# Designing a minibinder against an RES domain

The surface this binder covers is a patch of hydrophobic side chains, drawn from helices and loops and bordered by charged residues. It belongs to an RES domain-containing protein from Betaproteobacteria.

Target sequence: MRSWRIAIEDAALDRSCEGARKSGGHWHQEGCAALYAATTVELAVLETFVHTEGDDPSLVLVAIDLPDDPGLGVDMPAHCLPNGWDDLEDAGSAASFGTNFLKDCKHLYMRVPSVIVREGVNLVINPEHPAYEQVKFSILRSFSFDPRMFDRPSR

Starting binder, 71 residues: SAAARVLRILLEAIVVWALLRNGNNSEEVDRLYDELMRELNDGIDDGDISKTDKKTLKIVRDKIIKAKEKS

Here is the predicted structure of the unmutated complex.
């Protein structure tokens, strides 16, 4: 199964997830390593746009290839998630939930709703899971927010 | 739907942000900026748009304003 990430070129193939460990994120607390990926390129673009600050001309599109074993993943639809999972300003419940997932280490990844686009699905991938060694990173191309990447939607 | 409207606004915001980041200051970019800012403000004030989506729109609005100031 292929998933997508937009990353700074110099760190694009870094499998350690030490940046995420230091900063925490929406689905994990500080001290826990996690890898975030989107199930579509368009969602990866939207997630990157909303969450990055400033200009970075050195972005690349990364494919994250996961093993095809469906037993390695678990679905976490919105009705299974704690209250406040979608709060962008207070990620406490989502971060605790995701930290428990990562520490339990039963699955390689979980499928979660995007907080940005709720019909979209993101992956939270556990770098500490034994199957993580089967996860492949590939830089596909340079990425920039090109004004022509989307046709302008009808109003 | 409210979700479709939010997605459309986010896609337009990416386009405008990219134009502003590249230092493009044409009359067309100014019109696109003004239209986007109206859509962002209207969405932030719309009772049919969820609290979470309004927070996303506010984050994006601040990002667009910063890009305009730097252009």
């Amino acid at each position: 199964m292929r998933s997508w990430r937009i990353a700074i070129e110099d760190a694009a193939l870094d499998r350690s997830c030490e940046g995420a460990r230091k900063s925490g994120g929406h689905w994990h607390q500080e001290g826990c390593a996690a890898l975030y990926a989107a199930t579509t390129v368009e969602l990866a673009v939207l997630e990157t746009f909303v969450h990055t600050e400033g200009d970075d001309p050195s972005l690349v599109l990364v494919a994250i290839d996961l093993p095809d074993d469906p037993g390695l993943g678990v679905d976490m639809p919105a009705h299974c998630l704690p209250n406040g999972w979608d709060d962008l300003e207070d990620a406490g419940s989502a971060a605790s939930f995701g930290t428990n997932f990562l520490k339990d280490c039963k699955h390689l990844y979980m499928r979660v709703p995007s907080v940005i686009v709720r019909e979209g699905v993101n992956l939270v991938i556990n770098p500490e899971h034994p199957a993580y060694e089967q996860v492949k990173f590939s830089i596909l191309r340079s990425f920039s927010f090109d004004p022509r990447m989307f046709d302008r939607p009808s109003r | 739907s409210a979700a479709a409207r939010v997605l459309r606004i986010l896609l337009e915001a990416i386009v405008v942000w990219a134009l502003l980041r590249n230092g493009n200051n044409s009359e067309e970019v100014d019109r696109l900026y003004d239209e986007l800012m109206r859509e962002l403000n209207d969405g932030i004030d719309d009772g049919d748009i969820s609290k979470t989506d309004k927070k996303t729109l506010k984050i994006v609005r601040d990002k667009i304003i910063k890009a305009k100031e730097k252009s």

Binder helix 1 lies against target F49, F145, P147 and F150. Helix 3 also touches F49, and reaches target V50, I116 and the acidic D86–E89 loop. All structures here are predictions, and every outcome is a score computed from them, not a measurement. Each step edits the parent sequence, meaning the best binder so far.

## Step 1: A13F and W17F

Q: What happens when A13F and W17F put phenylalanines on helix 1?

A: The variant ranks far worse, with no reliable docking. Binder A13 lies against target F49, and W17 against F49 and F145. A ring may not fit in alanine's space, though either edit could be responsible.

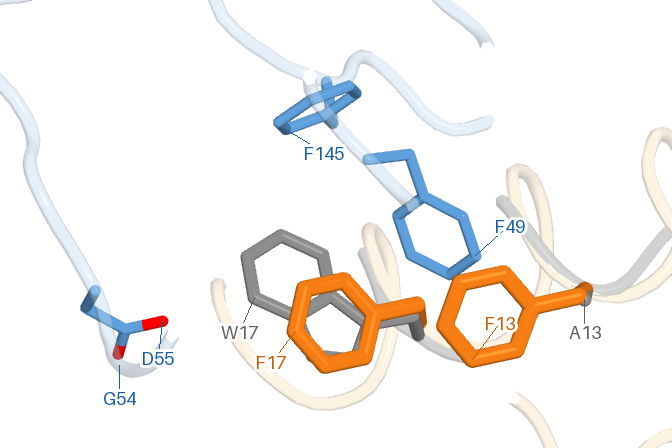
A13F and W17F, laid onto the parent's pose near target F49 and F145, with old side chains gray, new ones orange and target residues blue. Only one of the repeated predictions is pictured each time, with dashes for its possible hydrogen bonds; the discussion ignores those that don't recur across predictions.

## Step 2: I14M

Q: How does a flexible methionine fare in helix 1, through I14M?

A: Predicted affinity is about unchanged, so the parent stays. Binder M14 keeps target F49 and F150 but trades F145 for L46. New salt bridges, from binder R21 to target D56 and binder K70 to target D55, bring no net gain.

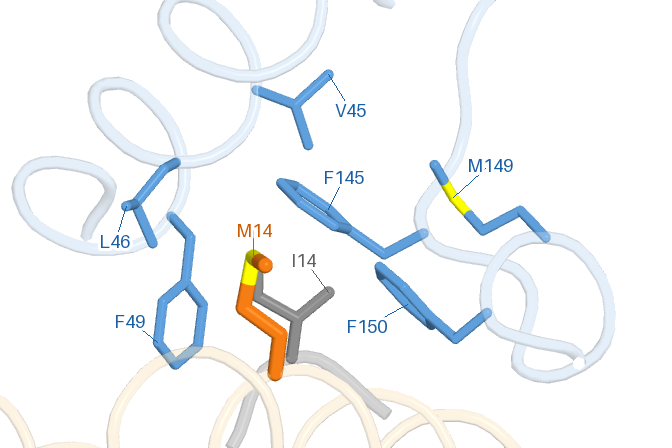
I14M among target L46, F49, F145 and F150.

## Step 3: K55Q

Q: What does K55Q, removing a charge from helix 3, do?

A: It is predicted to improve binding and is carried forward. Binder K55 forms salt bridges with target D87 and E89. Glutamine instead hydrogen-bonds to D87 and the L88 backbone, and rests against L88 and E89. Its amide, both donor and acceptor, may fit this loop more closely. Binder I59 also gains contact with target V50.

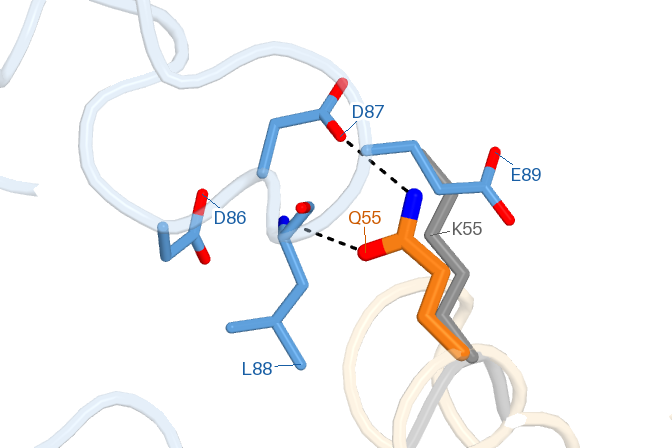
K55Q beside target D87, L88 and E89.

## Step 4: L10K and Q55Y

Q: Where do L10K and Q55Y together leave the design?

A: It is far inferior by the score, and its placement becomes uncertain. Binder L10 only grazes target F49 and I116, but lysine brings charge near them, while tyrosine removes the amide that bonds to the acidic loop. Either could be costly.

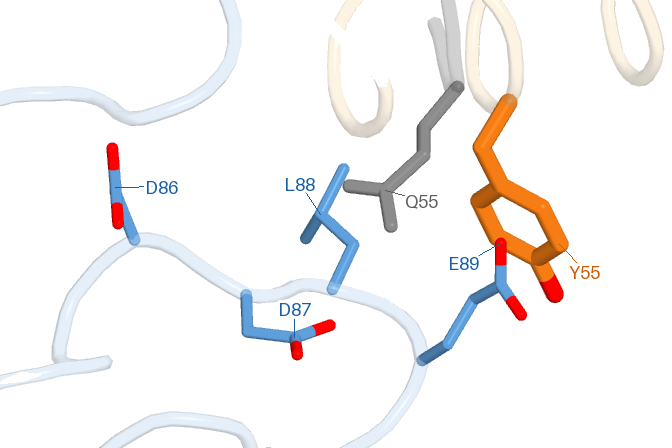
Q55Y beside target D86 to E89.

## Step 5: A13I

Q: What comes of enlarging alanine with A13I alone?

A: Predicted affinity decreases sharply, and no dependable complex emerges. Binder A13 sits against target F49, apparently with too little room for a branched side chain, even a hydrophobic one.

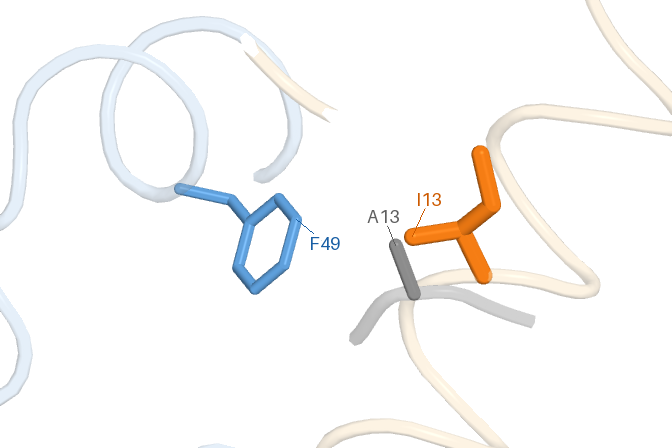
A13I facing target F49.

## Step 6: L11S

Q: How does helix 1 take the smaller, polar side chain of L11S?

A: The variant ranks about level and is not kept. Serine still touches target F150, suggesting that leucine's bulk is dispensable. Binder L7 and L10 gain contacts with target V117 and L46, while binder Q55 loses its bond to target D87.

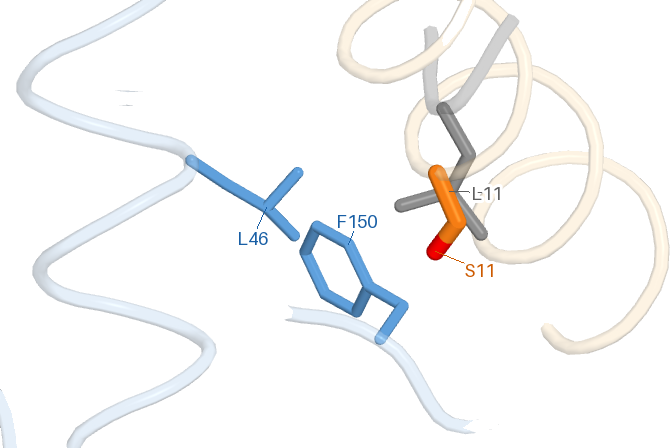
L11S near target L46 and F150.

## Step 7: L10F, I14A and Q55D

Q: What follows from combining L10F, I14A and Q55D?

A: This is a much poorer predicted binder, without a trustworthy pose. Alanine withdraws the bulk that meets target F49, F145 and F150, aspartate faces an already acidic loop, and binder position 10 grows. Their effects cannot be separated.

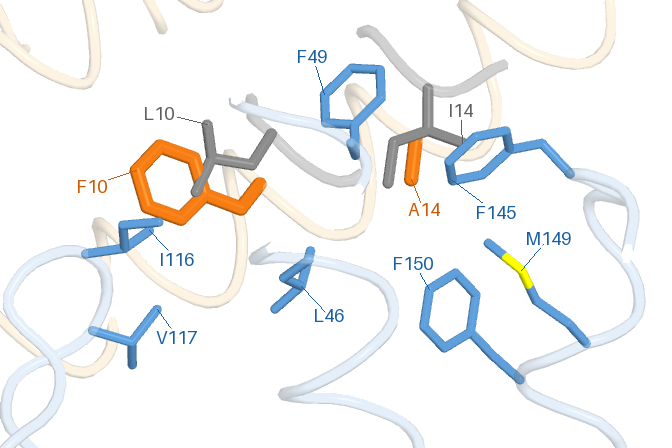
L10F and I14A near target F49, I116, F145 and F150.

## Step 8: I14A, A18G and K66D

Q: And if I14A comes with A18G and K66D?

A: The design ranks far worse and finds no convincing placement. Binder I14 and A18 both cover target F145, and A18 also meets P147. Trimming them plausibly weakens that packing, and glycine can destabilize a helix. Binder K66 only brushes target E53, though aspartate there might repel it.

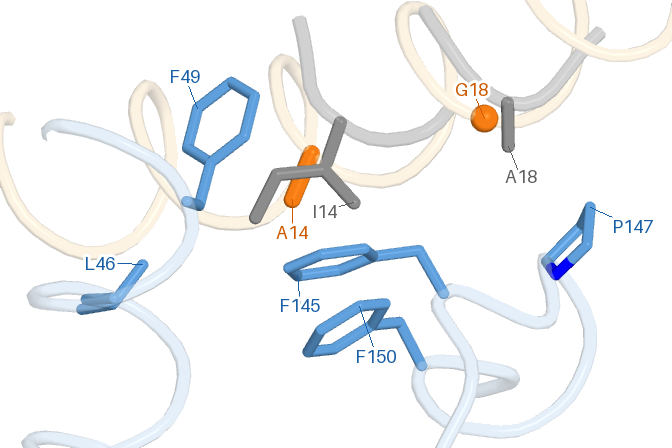
I14A and A18G near target F49, F145 and P147.

## Step 9: L11A, I14L and V15A

Q: What do the aliphatic swaps L11A, I14L and V15A produce?

A: They are predicted to impair binding. Binder L14 keeps the target phenylalanines and adds M149, and A11 still meets F150. However, A15 nearly loses target P147, and binder Q55 lets go of target D87 and E89. Those losses may outweigh the gains.

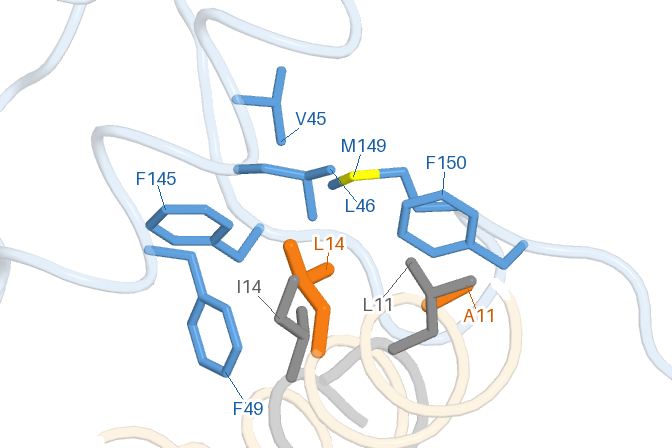
L11A and I14L near target F49, M149 and F150.

## Step 10: T52V and T56S

Q: What is the effect of replacing threonines in helix 3 with T52V and T56S?

A: Predicted affinity decreases. Binder V52 adds packing on target V115, I116 and R118 but cannot make threonine's side-chain hydrogen bond to D86. Binder S56 leaves target V50 and bonds to the I116 backbone. Binder A13 and Q55 also lose contacts, so the cause is unresolved.

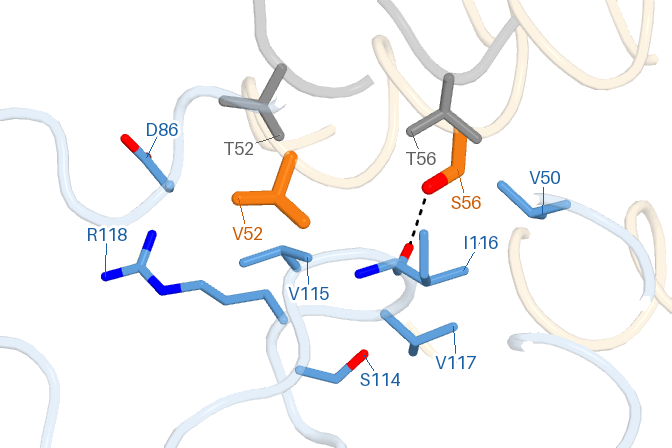
T52V and T56S near target V50, D86 and I116.

## Step 11: I59D

Q: How does an acid in helix 3, from I59D, perform?

A: It is far inferior by the score, with no credible docking. Binder I59 rests on target V50. A carboxylate there would probably give up water without finding a compensating partner.

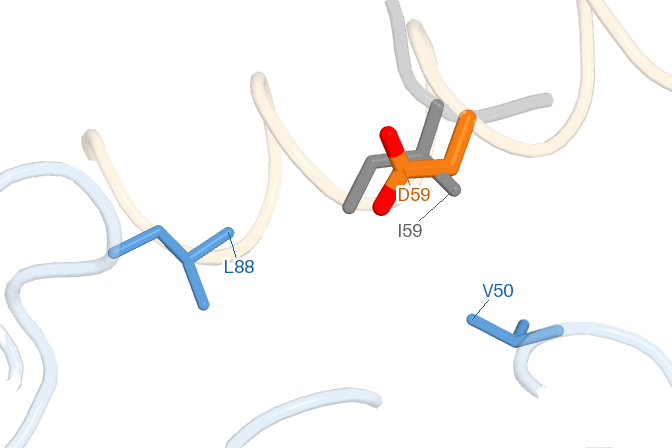
I59D near target V50 and L88.

## Step 12: K63R

Q: What does K63R, one positive side chain for another, change?

A: The result is a poorer predicted binder. Arginine, like lysine, lies on target F49 and hydrogen-bonds to the backbone of target F49 and T52. Binder A13 loses touch with F49, but the contacts offer little further explanation.

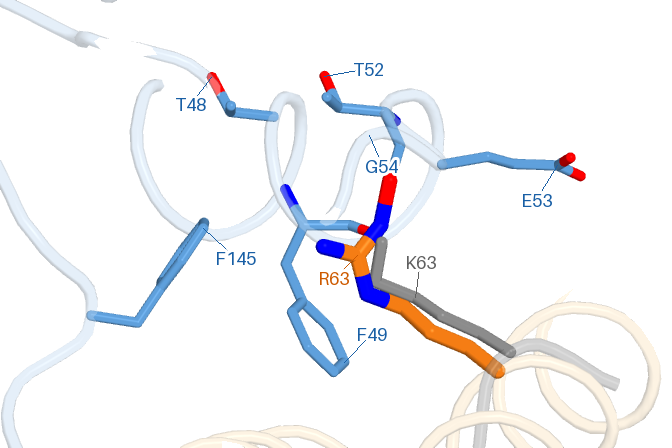
K63R beside target F49 and T52.

## Step 13: I14M

Q: How does I14M fare in a parent that carries Q55?

A: It is superior by the score and joins the parent sequence. Binder M14 reaches target L46 while retaining F49, F150 and, this time, F145. That wider coverage may explain the difference from step 2, although binder L11 and V15 lose contact with target F150 and P147, respectively.

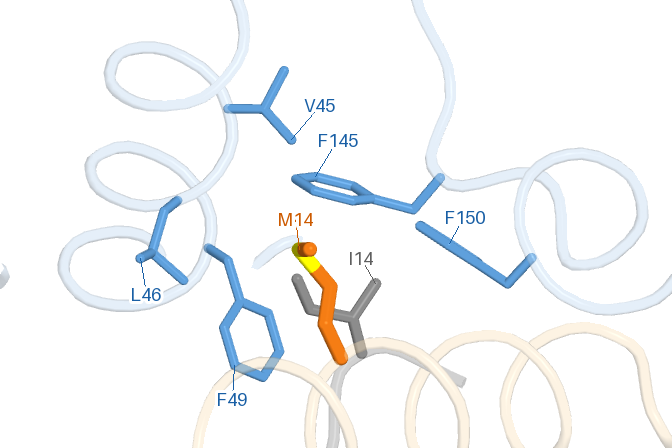
I14M among target L46, F49, F145 and F150.

## Step 14: L7F, A13T and D53F

Q: What results from L7F, A13T and D53F together?

A: Predicted affinity decreases greatly. Binder F7 gains a firmer contact with target L46, but T13 puts a branched side chain against F49, and F53 forfeits aspartate's salt bridge to target R118. Binder I59 also leaves target V50. Crowding at position 13 would fit step 5, but is not isolated here.

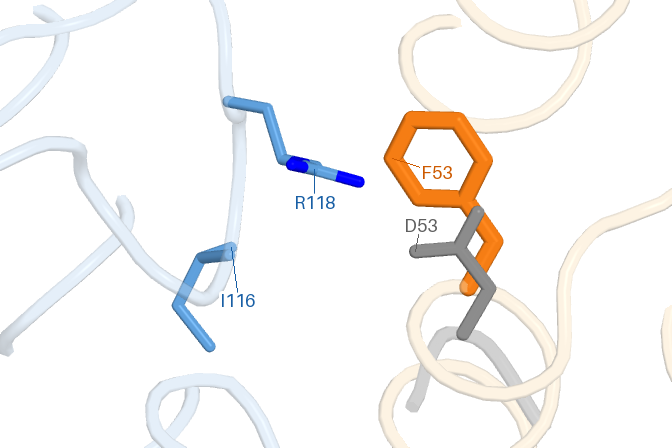
D53F near target I116 and R118.

## Step 15: L7Y and M14R

Q: How do L7Y and M14R, both on helix 1, turn out?

A: The pair ranks far worse. Binder Y7 settles on target L46 and V117, but R14 loses L46 and F150, gains V45, and carries charge into a hydrophobic patch, the likelier problem. Binder contacts with target V50 and P147 also drop away.

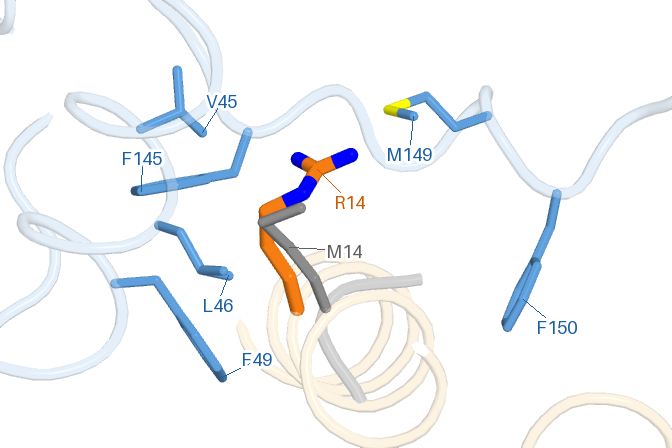
M14R among target V45, L46, F49 and F150.

## Step 16: R21Q

Q: What does neutralizing an arginine with R21Q do?

A: The score hardly moves, and the parent stands. Binder R21 hydrogen-bonds to the backbone of target G54, whereas glutamine only skims G54 and D55. That bond seems to contribute little.

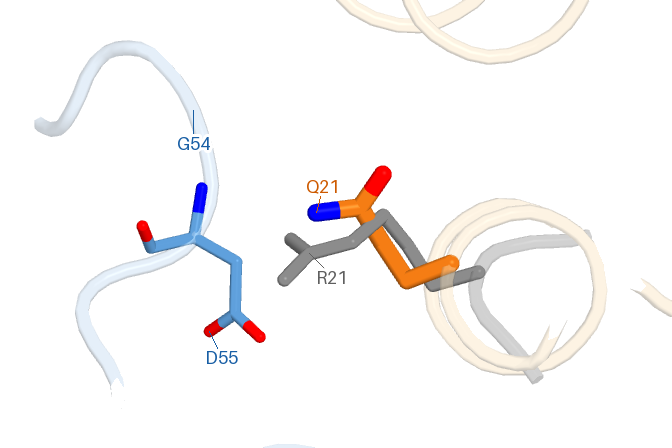
R21Q near target G54 and D55.

## Step 17: R5M and T56I

Q: What happens with the less polar residues of R5M and T56I?

A: This is a better predicted binder, and both edits are kept. Binder I56 retains target I116 and exchanges V50 for L88, nonpolar neighbours that should suit isoleucine. Binder position 5 has no lasting target contact either way, so T56I is the likelier contributor, though untested alone.

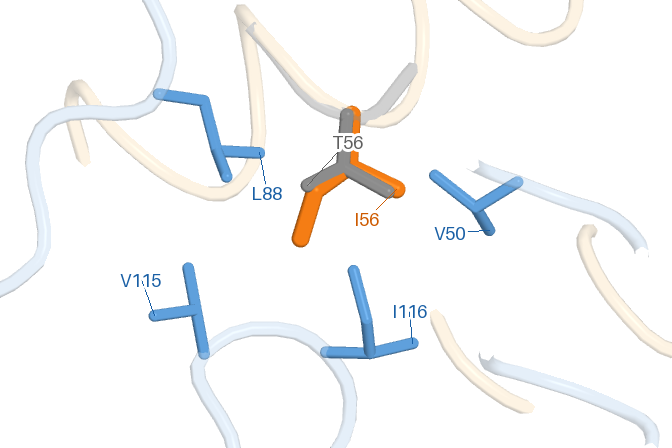
T56I near target V50, L88 and I116.

## Step 18: V15Y, W17Y and L40M

Q: What do V15Y and W17Y do alongside L40M in helix 2?

A: Predicted affinity increases, and all three carry forward. Binder V15 touches only target F150, while tyrosine's broad ring also spans P147 and R152. Binder Y17 preserves tryptophan's contacts with target F49 and F145, and M40 stays off the interface. Binder A18 gains target D146, and binder N22 bonds to the F145 backbone. The credit belongs to the combination.

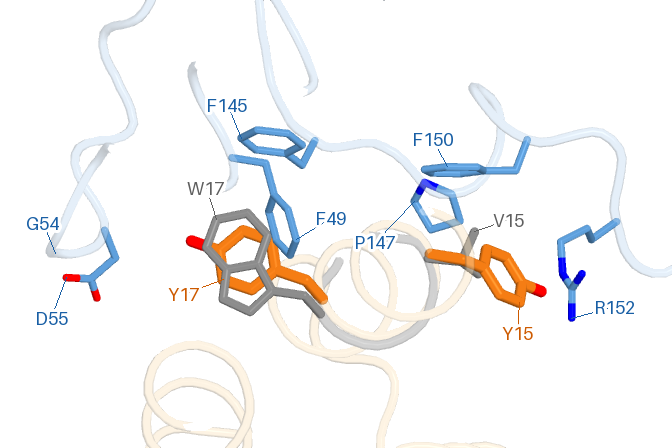
V15Y and W17Y near target F49, F145, P147, F150 and R152.

## Step 19: E12R

Q: What follows when E12R reverses a charge on helix 1?

A: Predicted binding is essentially the same, so the parent is retained. Binder E12's salt bridge to target R152 disappears, as does binder Y15's contact with R152. Both may be too peripheral to matter much.

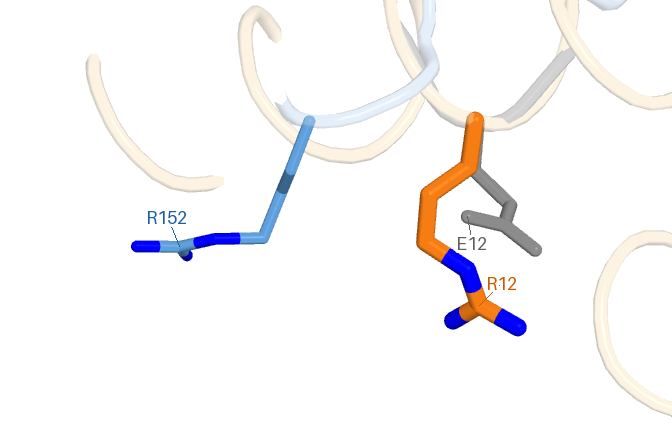
E12R near target R152.

## The resulting design

The best design comes from step 18 and carries R5M, I14M, V15Y, W17Y, L40M, K55Q and T56I. It ranks far better than the start, with a confidently predicted interface.

Final sequence: SAAAMVLRILLEAMYVYALLRNGNNSEEVDRLYDELMREMNDGIDDGDISKTDKQILKIVRDKIIKAKEKS

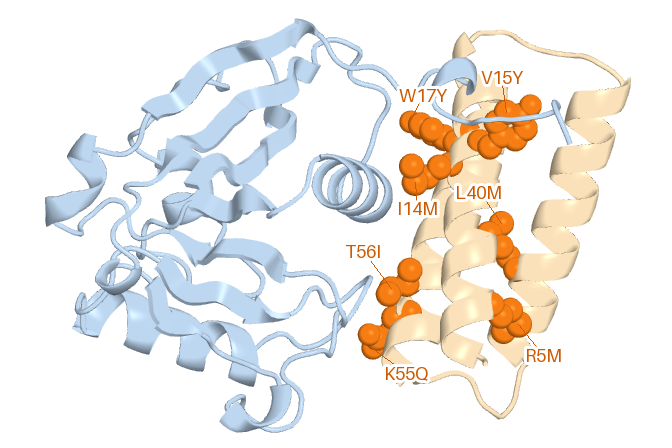
The final complex, target pale blue and binder pale orange, with side chains that differ from the start as orange spheres.

## What this target wants

The predictions favor hydrophobic coverage of target L46, F49, F145, P147 and F150. On binder helix 1, that means small alanine at 13, methionine at 14 and, on evidence from combined edits, tyrosines at 15 and 17 with alanine at 18. Binder positions 11, 12 and 21 tolerate the changes tried.

On helix 3, they favor glutamine at 55 against the target's acidic loop, and lysine over arginine at 63. The best design also has threonine at 52 bonding to target D86, and isoleucines at 56 and 59 covering target L88, I116 and V50.

They argue against bulk at binder position 13 and an acid at 59, and, less conclusively, against alanine or arginine at 14 and tyrosine or aspartate at 55.